The binder covers a mostly helical surface of a RelE/ParE family plasmid stabilization protein from Lachnospiraceae, along with a strand near its N-terminus.

Target: MIYNIISTEEMEILLDECIRYLIFKLKNKGAAQHLLEGVSQIYDMLETNPYVYKISQDYFMKSFEYHEAKVTGMDYVIIYKIVDKNVYILGIFHTLENYENKIRLFWKKDIF

Starting antibody Fv: VH: EVQLVESGGGLVQPGGSLRLSCAASGFNISSHKMSWVRQAPGKGLEWVSVIRSDGRTYYADSVKGRFTISRHNSKNTLYLQMNSLRAEDTAVYYCARFNHYASVWGQGTTVTVSS VL: DIVMTQSPSFLSASVGDRVTITCRASQGVILTFLAWYQQKPGKAPKLLIYASVLLRSGVPSRFSGSGSGTEFTLTISSLQPEDFATYYCQQSFRRRRWTFGQGTKLEIK

Here is the predicted structure of the unmutated complex.
């Protein structure tokens, strides 16, 4: 079964913030390139196998059935939700930030 | 081996209609933004239209109301229906896939609108 | 819409020269949606630089990009005969609307 991958506007903004940090704060273009490639690999996986990444253990995100996909070899996580044949990519975060709390405080409604 | 191949270009009179096709292989067009971009002879690139993975469509002001972008997901094919054609629509029309780190372009198909 | 204005529109240079092409946006552009393309006559455009500063695989290292916000540059550090082409900047931010700069035609003296 093939799923339609829908990148939300919030995901695009958050990804840009990650890339800007890697390029300008960390001076690491290689990491930025690796992150963009890793995101693409997750998108490809989700097209055919969106249930391969488990639902978040955070009680709030679990209640909305949000899944967490970690970027291989990097400390970044993609948050997504499956609705019928659509996979909504909701955001990307560094795994060391308190993203569960950010989502709870700022995503009080379903954002798609 | 991601590939896009346009077809359906040709000579048409002003006021006429033409439908362009773009066959995609190596990826699923329903999961990507798909665009038409045109280039008039001796001119720069002009974005024409986009269809998002969610099916929403957007058009440049110069073609809005006359052109319709669509897709057939099981055929993996993108379309551009062009109605009420004008001389200024004369161009090579490219089909393109864009994302935040890459783009894929077809070879283009030529549309000539002339009396 | 965002208007992308390139300068110069035309540039004549010699092999070995350092060439700089500037692209100015009418409003701020998100870094990850800024790209540079090379187009040779009769060919589809080819992506050189994505995310303003990242070099696409297979593109020679003499090409580089810089800038953020509203001003971006493409630099060729030592011009080669095969770099004879037209160059476009492009943005694709917000509502998936795309705009290209008007192009910079680079000719070899």
């Amino acid at each position: 079964m093939i799923y339609n991958i829908i990148s939300t506007e919030e995901m695009e903004i958050l990804l840009d913030e990650c890339i800007r940090y890697l390029i300008f704060k960390l001076k690491n273009k290689g990491a930025a390139q690796h992150l963009l490639e890793g995101v693409s690999q997750i998108y490809d996986m989700l097209e055919t196998n969106p249930y391969v990444y488990k639902i978040s253990q955070d009680y709030f995100m679990k209640s909305f059935e949000y899944h967490e996909a970690k970027v291989t070899g990097m400390d970044y996580v993609i948050i997504y939700k499956i609705v019928d044949k659509n996979v909504y990519i909701l955001g990307i975060f560094h795994t060391l930030e308190n993203y569960e709390n950010k989502i709870r405080l700022f995503w009080k409604k379903d954002i798609f | 081996e991601v590939q896009l191949v346009e077809s359906g270009g040709g000579l048409v009179q002003p006021g006429g209609s033409l439908r362009l096709s773009c066959a995609a292989s190596g990826f699923n067009i329903s999961s990507h933004k798909m665009s038409w971009v045109r280039q008039a002879p001796g001119k720069g690139l002009e974005w024409v239209s986009v269809i998002r993975s969610d099916g929403r469509t957007y058009y440049a002001d110069s073609v809005k109301g006359r052109f319709t972008i669509s897709r057939h997901n099981s055929k993996n094919t993108l379309y551009l229906q062009m109605n009420s054609l004008r001389a200024e629509d004369t161009a090579v029309y490219y089909c393109a896939r864009f994302n935040h780190y890459a783009s894929v372009w077809g070879q283009g198909t030529t549309v000539t609108v002339s009396s | 819409d965002i208007v992308m204005t390139q300068s110069p529109s035309f540039l004549s240079a010699s092999v070995g020269d350092r060439v700089t092409i500037t692209c100015r946006a009418s409003q701020g552009v998100i870094l990850t949606f800024l790209a540079w393309y090379q187009q040779k006559p009769g060919k589809a455009p080819k992506l050189l630089i994505y995310a303003s500063v990242l070099l696409r695989s297979g593109v020679p290292s003499r090409f580089s990009g810089s800038g953020s916000g509203t001003e971006f540059t493409l630099t060729i550090s030592s011009l080669q005969p095969e770099d004879f082409a037209t160059y476009y900047c492009q943005q694709s931010f917000r509502r998936r609307r795309w705009t290209f700069g008007q192009g910079t035609k680079l000719e070899i003296k």

Structures here are predicted, and every binding outcome is computed from them rather than measured. Numbering is sequential along each chain. Binder residues are marked heavy or light, and all others belong to the target. Each round mutates the parent sequence, the best design so far.

## Round 1: heavy 29, 32 and 101

The mutations are heavy I29V, H32R and Y101N. Heavy I29 has no steady contact, heavy H32 grazes E47, and heavy Y101 packs against and hydrogen-bonds to S40.

The model expects binding to rise sharply, and this becomes the parent sequence. Heavy R32 forms salt bridges with D44 and E47, while heavy N101 only brushes the target. Heavy S31 gains a backbone-to-backbone hydrogen bond with I5. Arginine's reach and charge plausibly suit the acidic patch, though its contribution is not isolated.

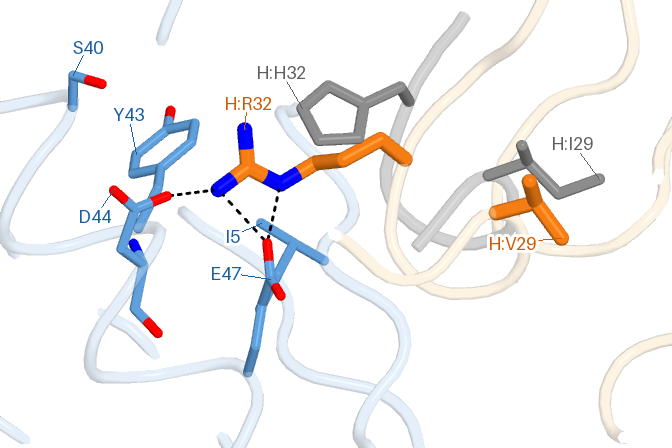
Heavy H32R and I29V near D44 and E47, with old side chains gray, new ones orange and target residues blue. Throughout, dashed lines are the polar contacts of just the one model drawn; the description keeps to bonds found in a majority of the models.

## Round 2: light 30, 96 and 98

Light I30R, R96S and W98Y follow. Only light I30 has a steady contact, against D16.

The variant's predicted hold is stronger, so all three are kept. Light R30 still packs on D16 and adds a salt bridge to E9, while the other two stay out of contact. Charge pairing is again a likely contributor.

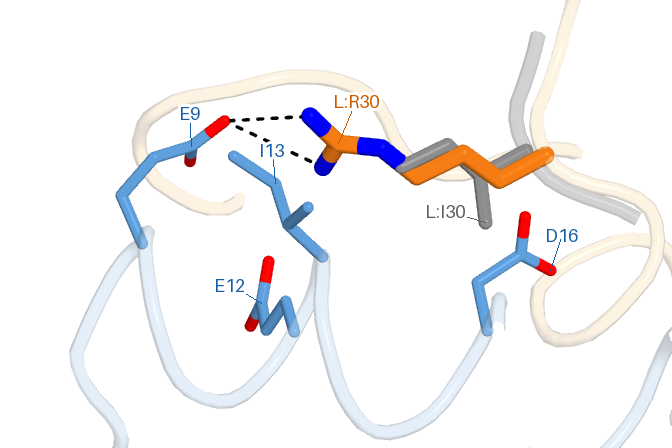
Light I30R beside E9, E12, I13 and D16.

## Round 3: light 51, 53 and 54

Light A51K, V53T and L54R all fall in CDR-L2. Light A51 grazes I23 and L36, light V53 packs on I23 and K29, and light L54 on K29, A32 and Q33.

With these mutations, the parent sequence is predicted to remain much the better binder. The variant cannot be placed reliably. Added positive charge may be unwelcome beside K29 and its nonpolar neighbors.

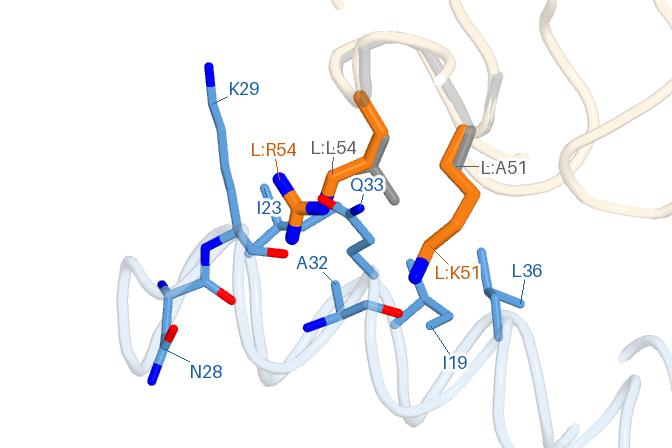
Light L54R and A51K overlaid on the parent pose near I23, K29 and Q33.

## Round 4: heavy 30, light 33 and 94

This round combines heavy S30D with light F33R and R94K. Heavy S30 brushes I2 and N4, light F33 packs on E12, and light R94 grazes E9.

Binding is expected to hold about level, so the parent sequence stays. None of the new side chains engages firmly, although heavy H100 gains a hydrogen bond to E12. Merely placing arginine near an acid appears insufficient.

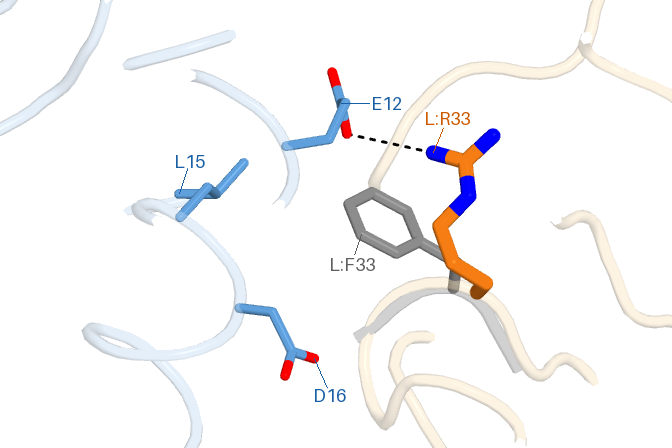
Light F33R near E12, L15 and D16.

## Round 5: heavy 53, light 33 and 93

Heavy S53A joins light F33S and F93Q. Heavy S53 packs on N4 and hydrogen-bonds to the I5 backbone, light F33 rests on E12, and light F93 has no steady contact.

The modelled grip is stronger, making this the parent sequence. Heavy A53 keeps only the N4 packing, and neither new light residue holds a contact. Heavy H100 engages E12, and the light L55 backbone bonds to Q33. Both also happen in round 4, so the contacts leave the gain unexplained.

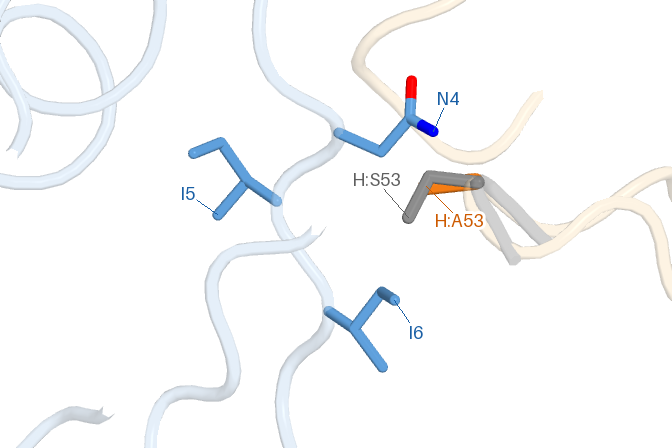
Heavy S53A beside N4, I5 and I6.

## Round 6: heavy 52, 53 and 101

The mutations are heavy R52K, A53R and N101T. Heavy R52 lacks steady contact, heavy A53 packs on N4, and heavy N101 skims L36, E37 and S40.

The parent sequence is predicted to bind far better and is retained. Heavy T101 packs on L36, but heavy R53 only grazes the strand. Heavy S31 loses its backbone bond to I5, and heavy H100 its packing on E12 and Y43. A long arginine may crowd the strand.

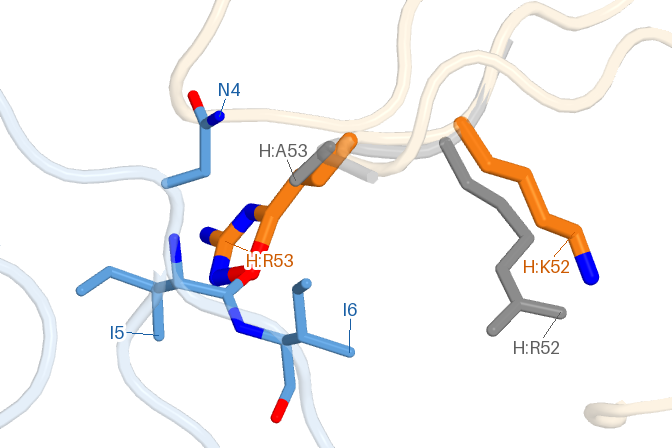
Heavy A53R and R52K near N4, I5 and I6.

## Round 7: light 32, 50 and 54

Next come light T32Y, Y50M and L54F. Light T32 hydrogen-bonds to D16 through backbone and side chain and packs on D16 and I19. Light Y50 lies against L36, and light L54 against K29, A32 and Q33.

The model expects binding to fall steeply, and the set is dropped. No trustworthy pose emerges. The new rings may be too bulky for these close contacts.

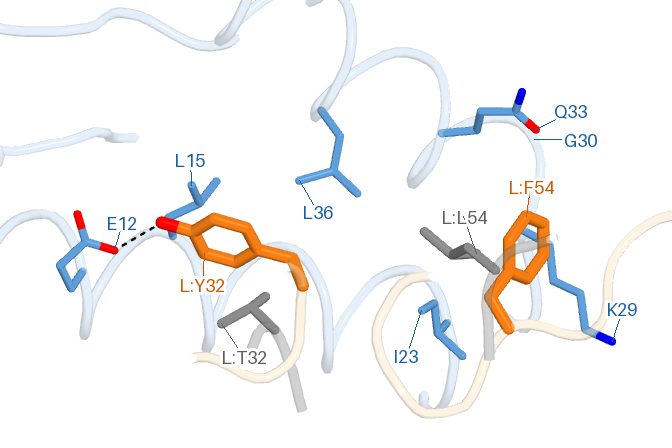
Light L54F and T32Y near E12, L15, K29 and Q33.

## Round 8: light 31, 53 and 95

The variant carries light L31I, V53F and R95Y. Light L31 packs on R20 and F24 while its backbone bonds to D16. Light V53 touches I23 and K29, and light R95 pairs with E9.

Its predicted hold is essentially unchanged, and the parent sequence stays. Light I31 adds packing on I19 and light F53 on F24, while light Y95 touches E9 without a salt bridge. Extra nonpolar packing may offset the lost charge pair.

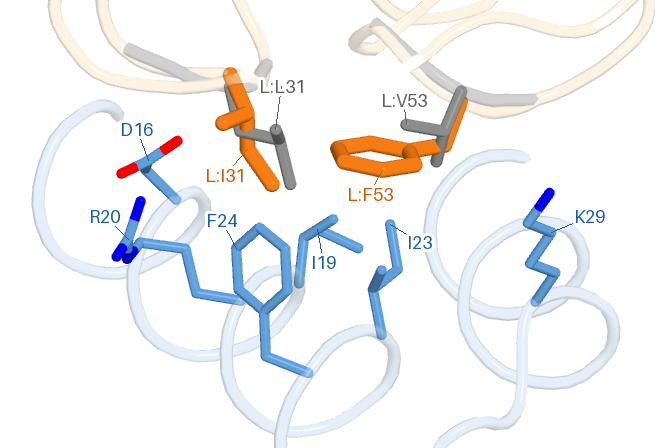
Light L31I and V53F around I19, R20, I23 and F24.

## Round 9: heavy 31 and 32, light 30

Heavy S31Q and R32V accompany light R30N. Heavy S31 hydrogen-bonds to I5 and E47, heavy R32 packs on Y43 and pairs with D44 and E47, and light R30 pairs with E9.

The parent sequence remains far ahead in predicted binding. The variant's placement is uncertain. Neither valine nor asparagine can form a salt bridge, a plausible cause, though the longer glutamine may also interfere.

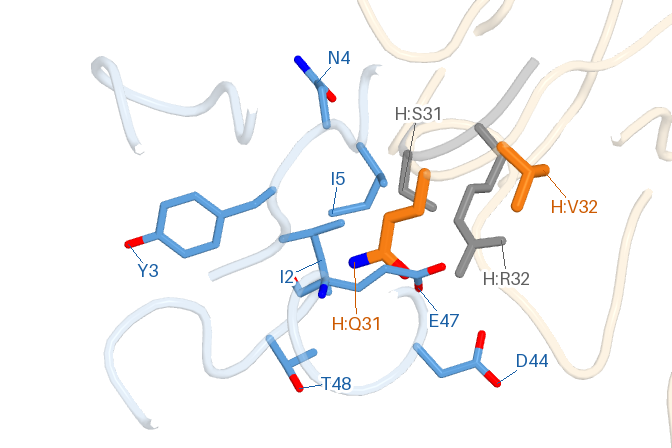
Heavy S31Q and R32V overlaid on the parent pose near I5, D44 and E47.

## Round 10: heavy 28, light 56 and 94

Here heavy N28S joins light R56Q and R94N. Heavy N28 packs on I2, and light R56 has no steady contact. Light R94 now bonds to the S7 backbone and lies along T8, E9 and E12.

Binding is expected to stay similar, so nothing is adopted. Heavy S28 just brushes I2, and light N94 loses contact, suggesting these interactions are dispensable.

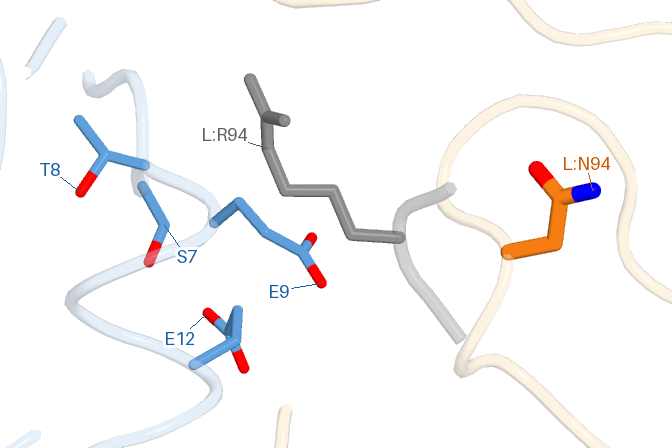
Light R94N near S7, T8, E9 and E12.

## Round 11: heavy 28, light 54 and 55

The mutations are heavy N28T with light L54R and L55V. Heavy N28 touches I2, light L54 packs on K29, A32 and Q33, and the light L55 backbone bonds to Q33.

The predicted hold is much weaker, with no reliable pose, and the parent sequence stands. Light L54R is shared with round 3, which strengthens the suspicion that arginine fits poorly beside K29.

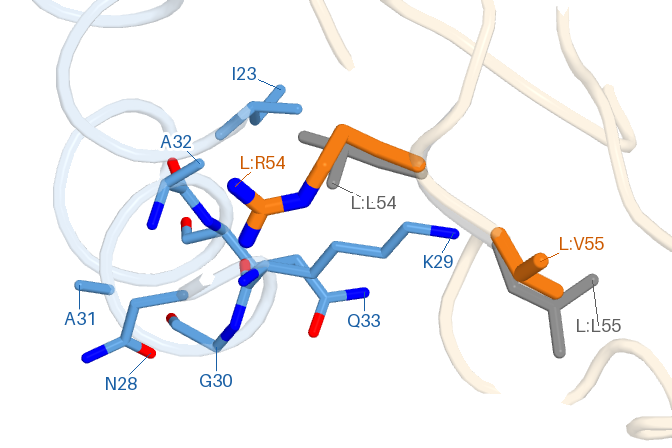
Light L54R and L55V overlaid on the parent pose near K29, A32 and Q33.

## Round 12: heavy 31, light 31 and 54

Heavy S31T comes with light L31G and L54Q. Heavy S31 bonds to I5 and E47, light L31 engages D16, R20 and F24, and light L54 covers K29, A32 and Q33.

The parent sequence is expected to bind far better and stays. Heavy T31 keeps E47 but loses I5, light G31 only grazes F24, and light Q54 shifts to I23 and K29. Light R30 trades E9 for D16, approaching the like-charged R20. Several anchors seem to loosen together.

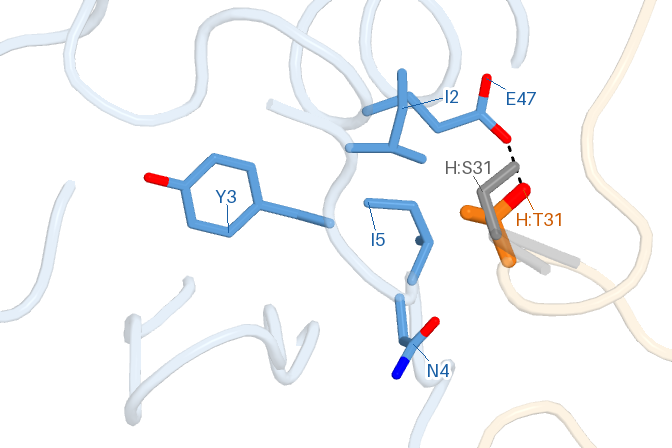
Heavy S31T beside I5 and E47.

## Round 13: heavy 52 and 101, light 55

This set is heavy R52K and N101G with light L55V. Heavy R52 has no steady contact, heavy N101 skims L36, E37 and S40, and light L55 bonds to Q33.

The model expects binding to fall, so the set is dropped. Heavy G101 loses contact, light V55 merely grazes Q33, and heavy H100 stops packing on E12. Glycine may make CDR-H3 too flexible, but no single cause is isolated.

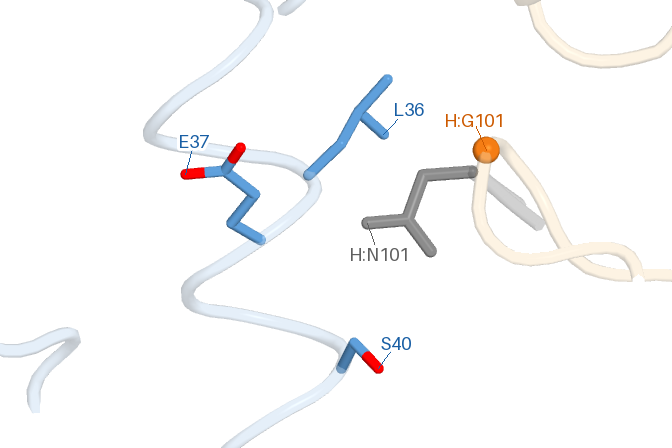
Heavy N101G near L36, E37 and S40.

## Round 14: light 56, 94 and 98

The mutations are light R56Q, R94D and Y98H. Only light R94 has steady contacts, with S7, T8, E9 and E12.

The modelled hold is about the same, and the parent sequence remains. None of the new residues makes steady contact, and light R95 loses its E9 salt bridge. Even with a charge reversal, this edge seems forgiving.

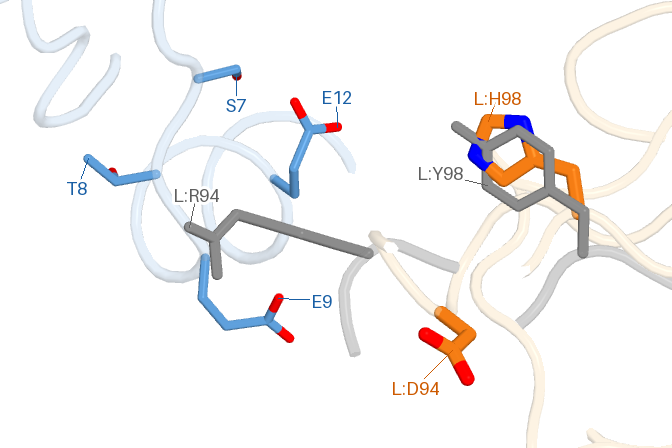
Light R94D and Y98H near S7, T8, E9 and E12.

## Round 15: light 51, 54 and 94

Light A51G, L54P and R94S are combined. Light A51 grazes L36, light L54 packs on K29, A32 and Q33, and light R94 spans S7, T8, E9 and E12.

The parent sequence is predicted to bind better and is kept. Light P54 makes a backbone bond to Q33 but loses leucine's packing, light V53 leaves I23, and light S94 disengages. Since other light 94 replacements are tolerated, a disturbed CDR-L2 is the likelier cause.

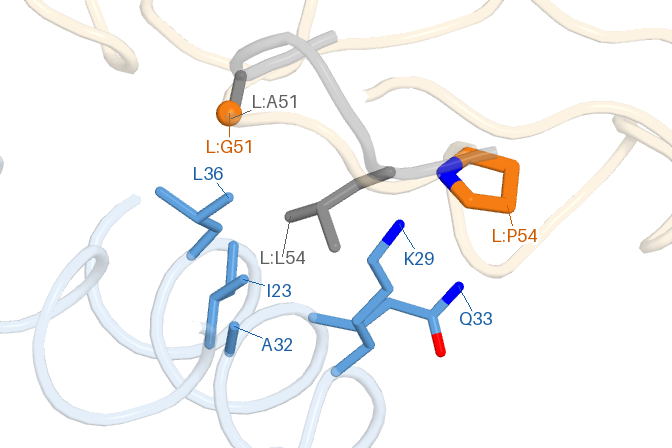
Light L54P and A51G near I23, K29, Q33 and L36.

## What the predictions favor

The best design comes from round 5, with a confident modelled interface and far better predicted binding than the start. It carries heavy I29V, H32R, S53A and Y101N, and light I30R, F33S, F93Q, R96S and W98Y.

Final sequence: VH: EVQLVESGGGLVQPGGSLRLSCAASGFNVSSRKMSWVRQAPGKGLEWVSVIRADGRTYYADSVKGRFTISRHNSKNTLYLQMNSLRAEDTAVYYCARFNHNASVWGQGTTVTVSS VL: DIVMTQSPSFLSASVGDRVTITCRASQGVRLTSLAWYQQKPGKAPKLLIYASVLLRSGVPSRFSGSGSGTEFTLTISSLQPEDFATYYCQQSQRRSRYTFGQGTKLEIK

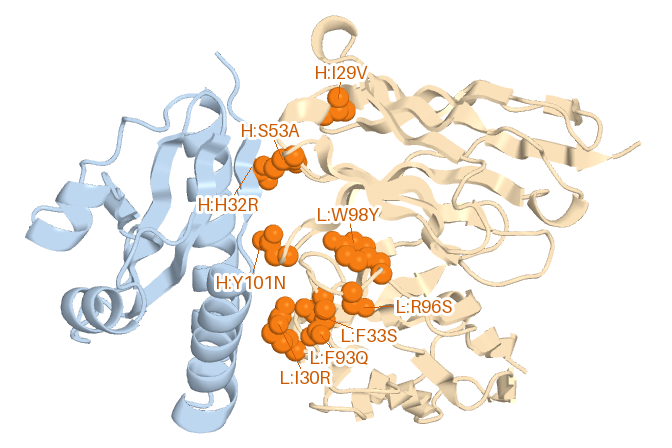
The final complex, with the target pale blue, the binder pale orange and side chains that differ from the start as orange spheres.

Because mutations come in groups, individual preferences are inferred. The predictions favor arginine at heavy 32 for D44 and E47, and at light 30 for E9. Along the N4 to I6 strand, they favor small residues: serine at heavy 31 and alanine at heavy 53. Heavy H100 sits against E12, L15 and Y43, and light T32 supplies compact hydrogen bonding to D16.

The surface around I19, I23, F24 and K29 favors nonpolar partners: leucine or isoleucine at light 31, valine or phenylalanine at light 53, and leucine at light 54. Every variant replacing light L54 is predicted to bind worse, whereas light 94 tolerates varied chemistry. The changes to avoid are positive charge near K29, bulk against the strand or D16, glycine at light 31, and removal of the arginines at heavy 32 and light 30.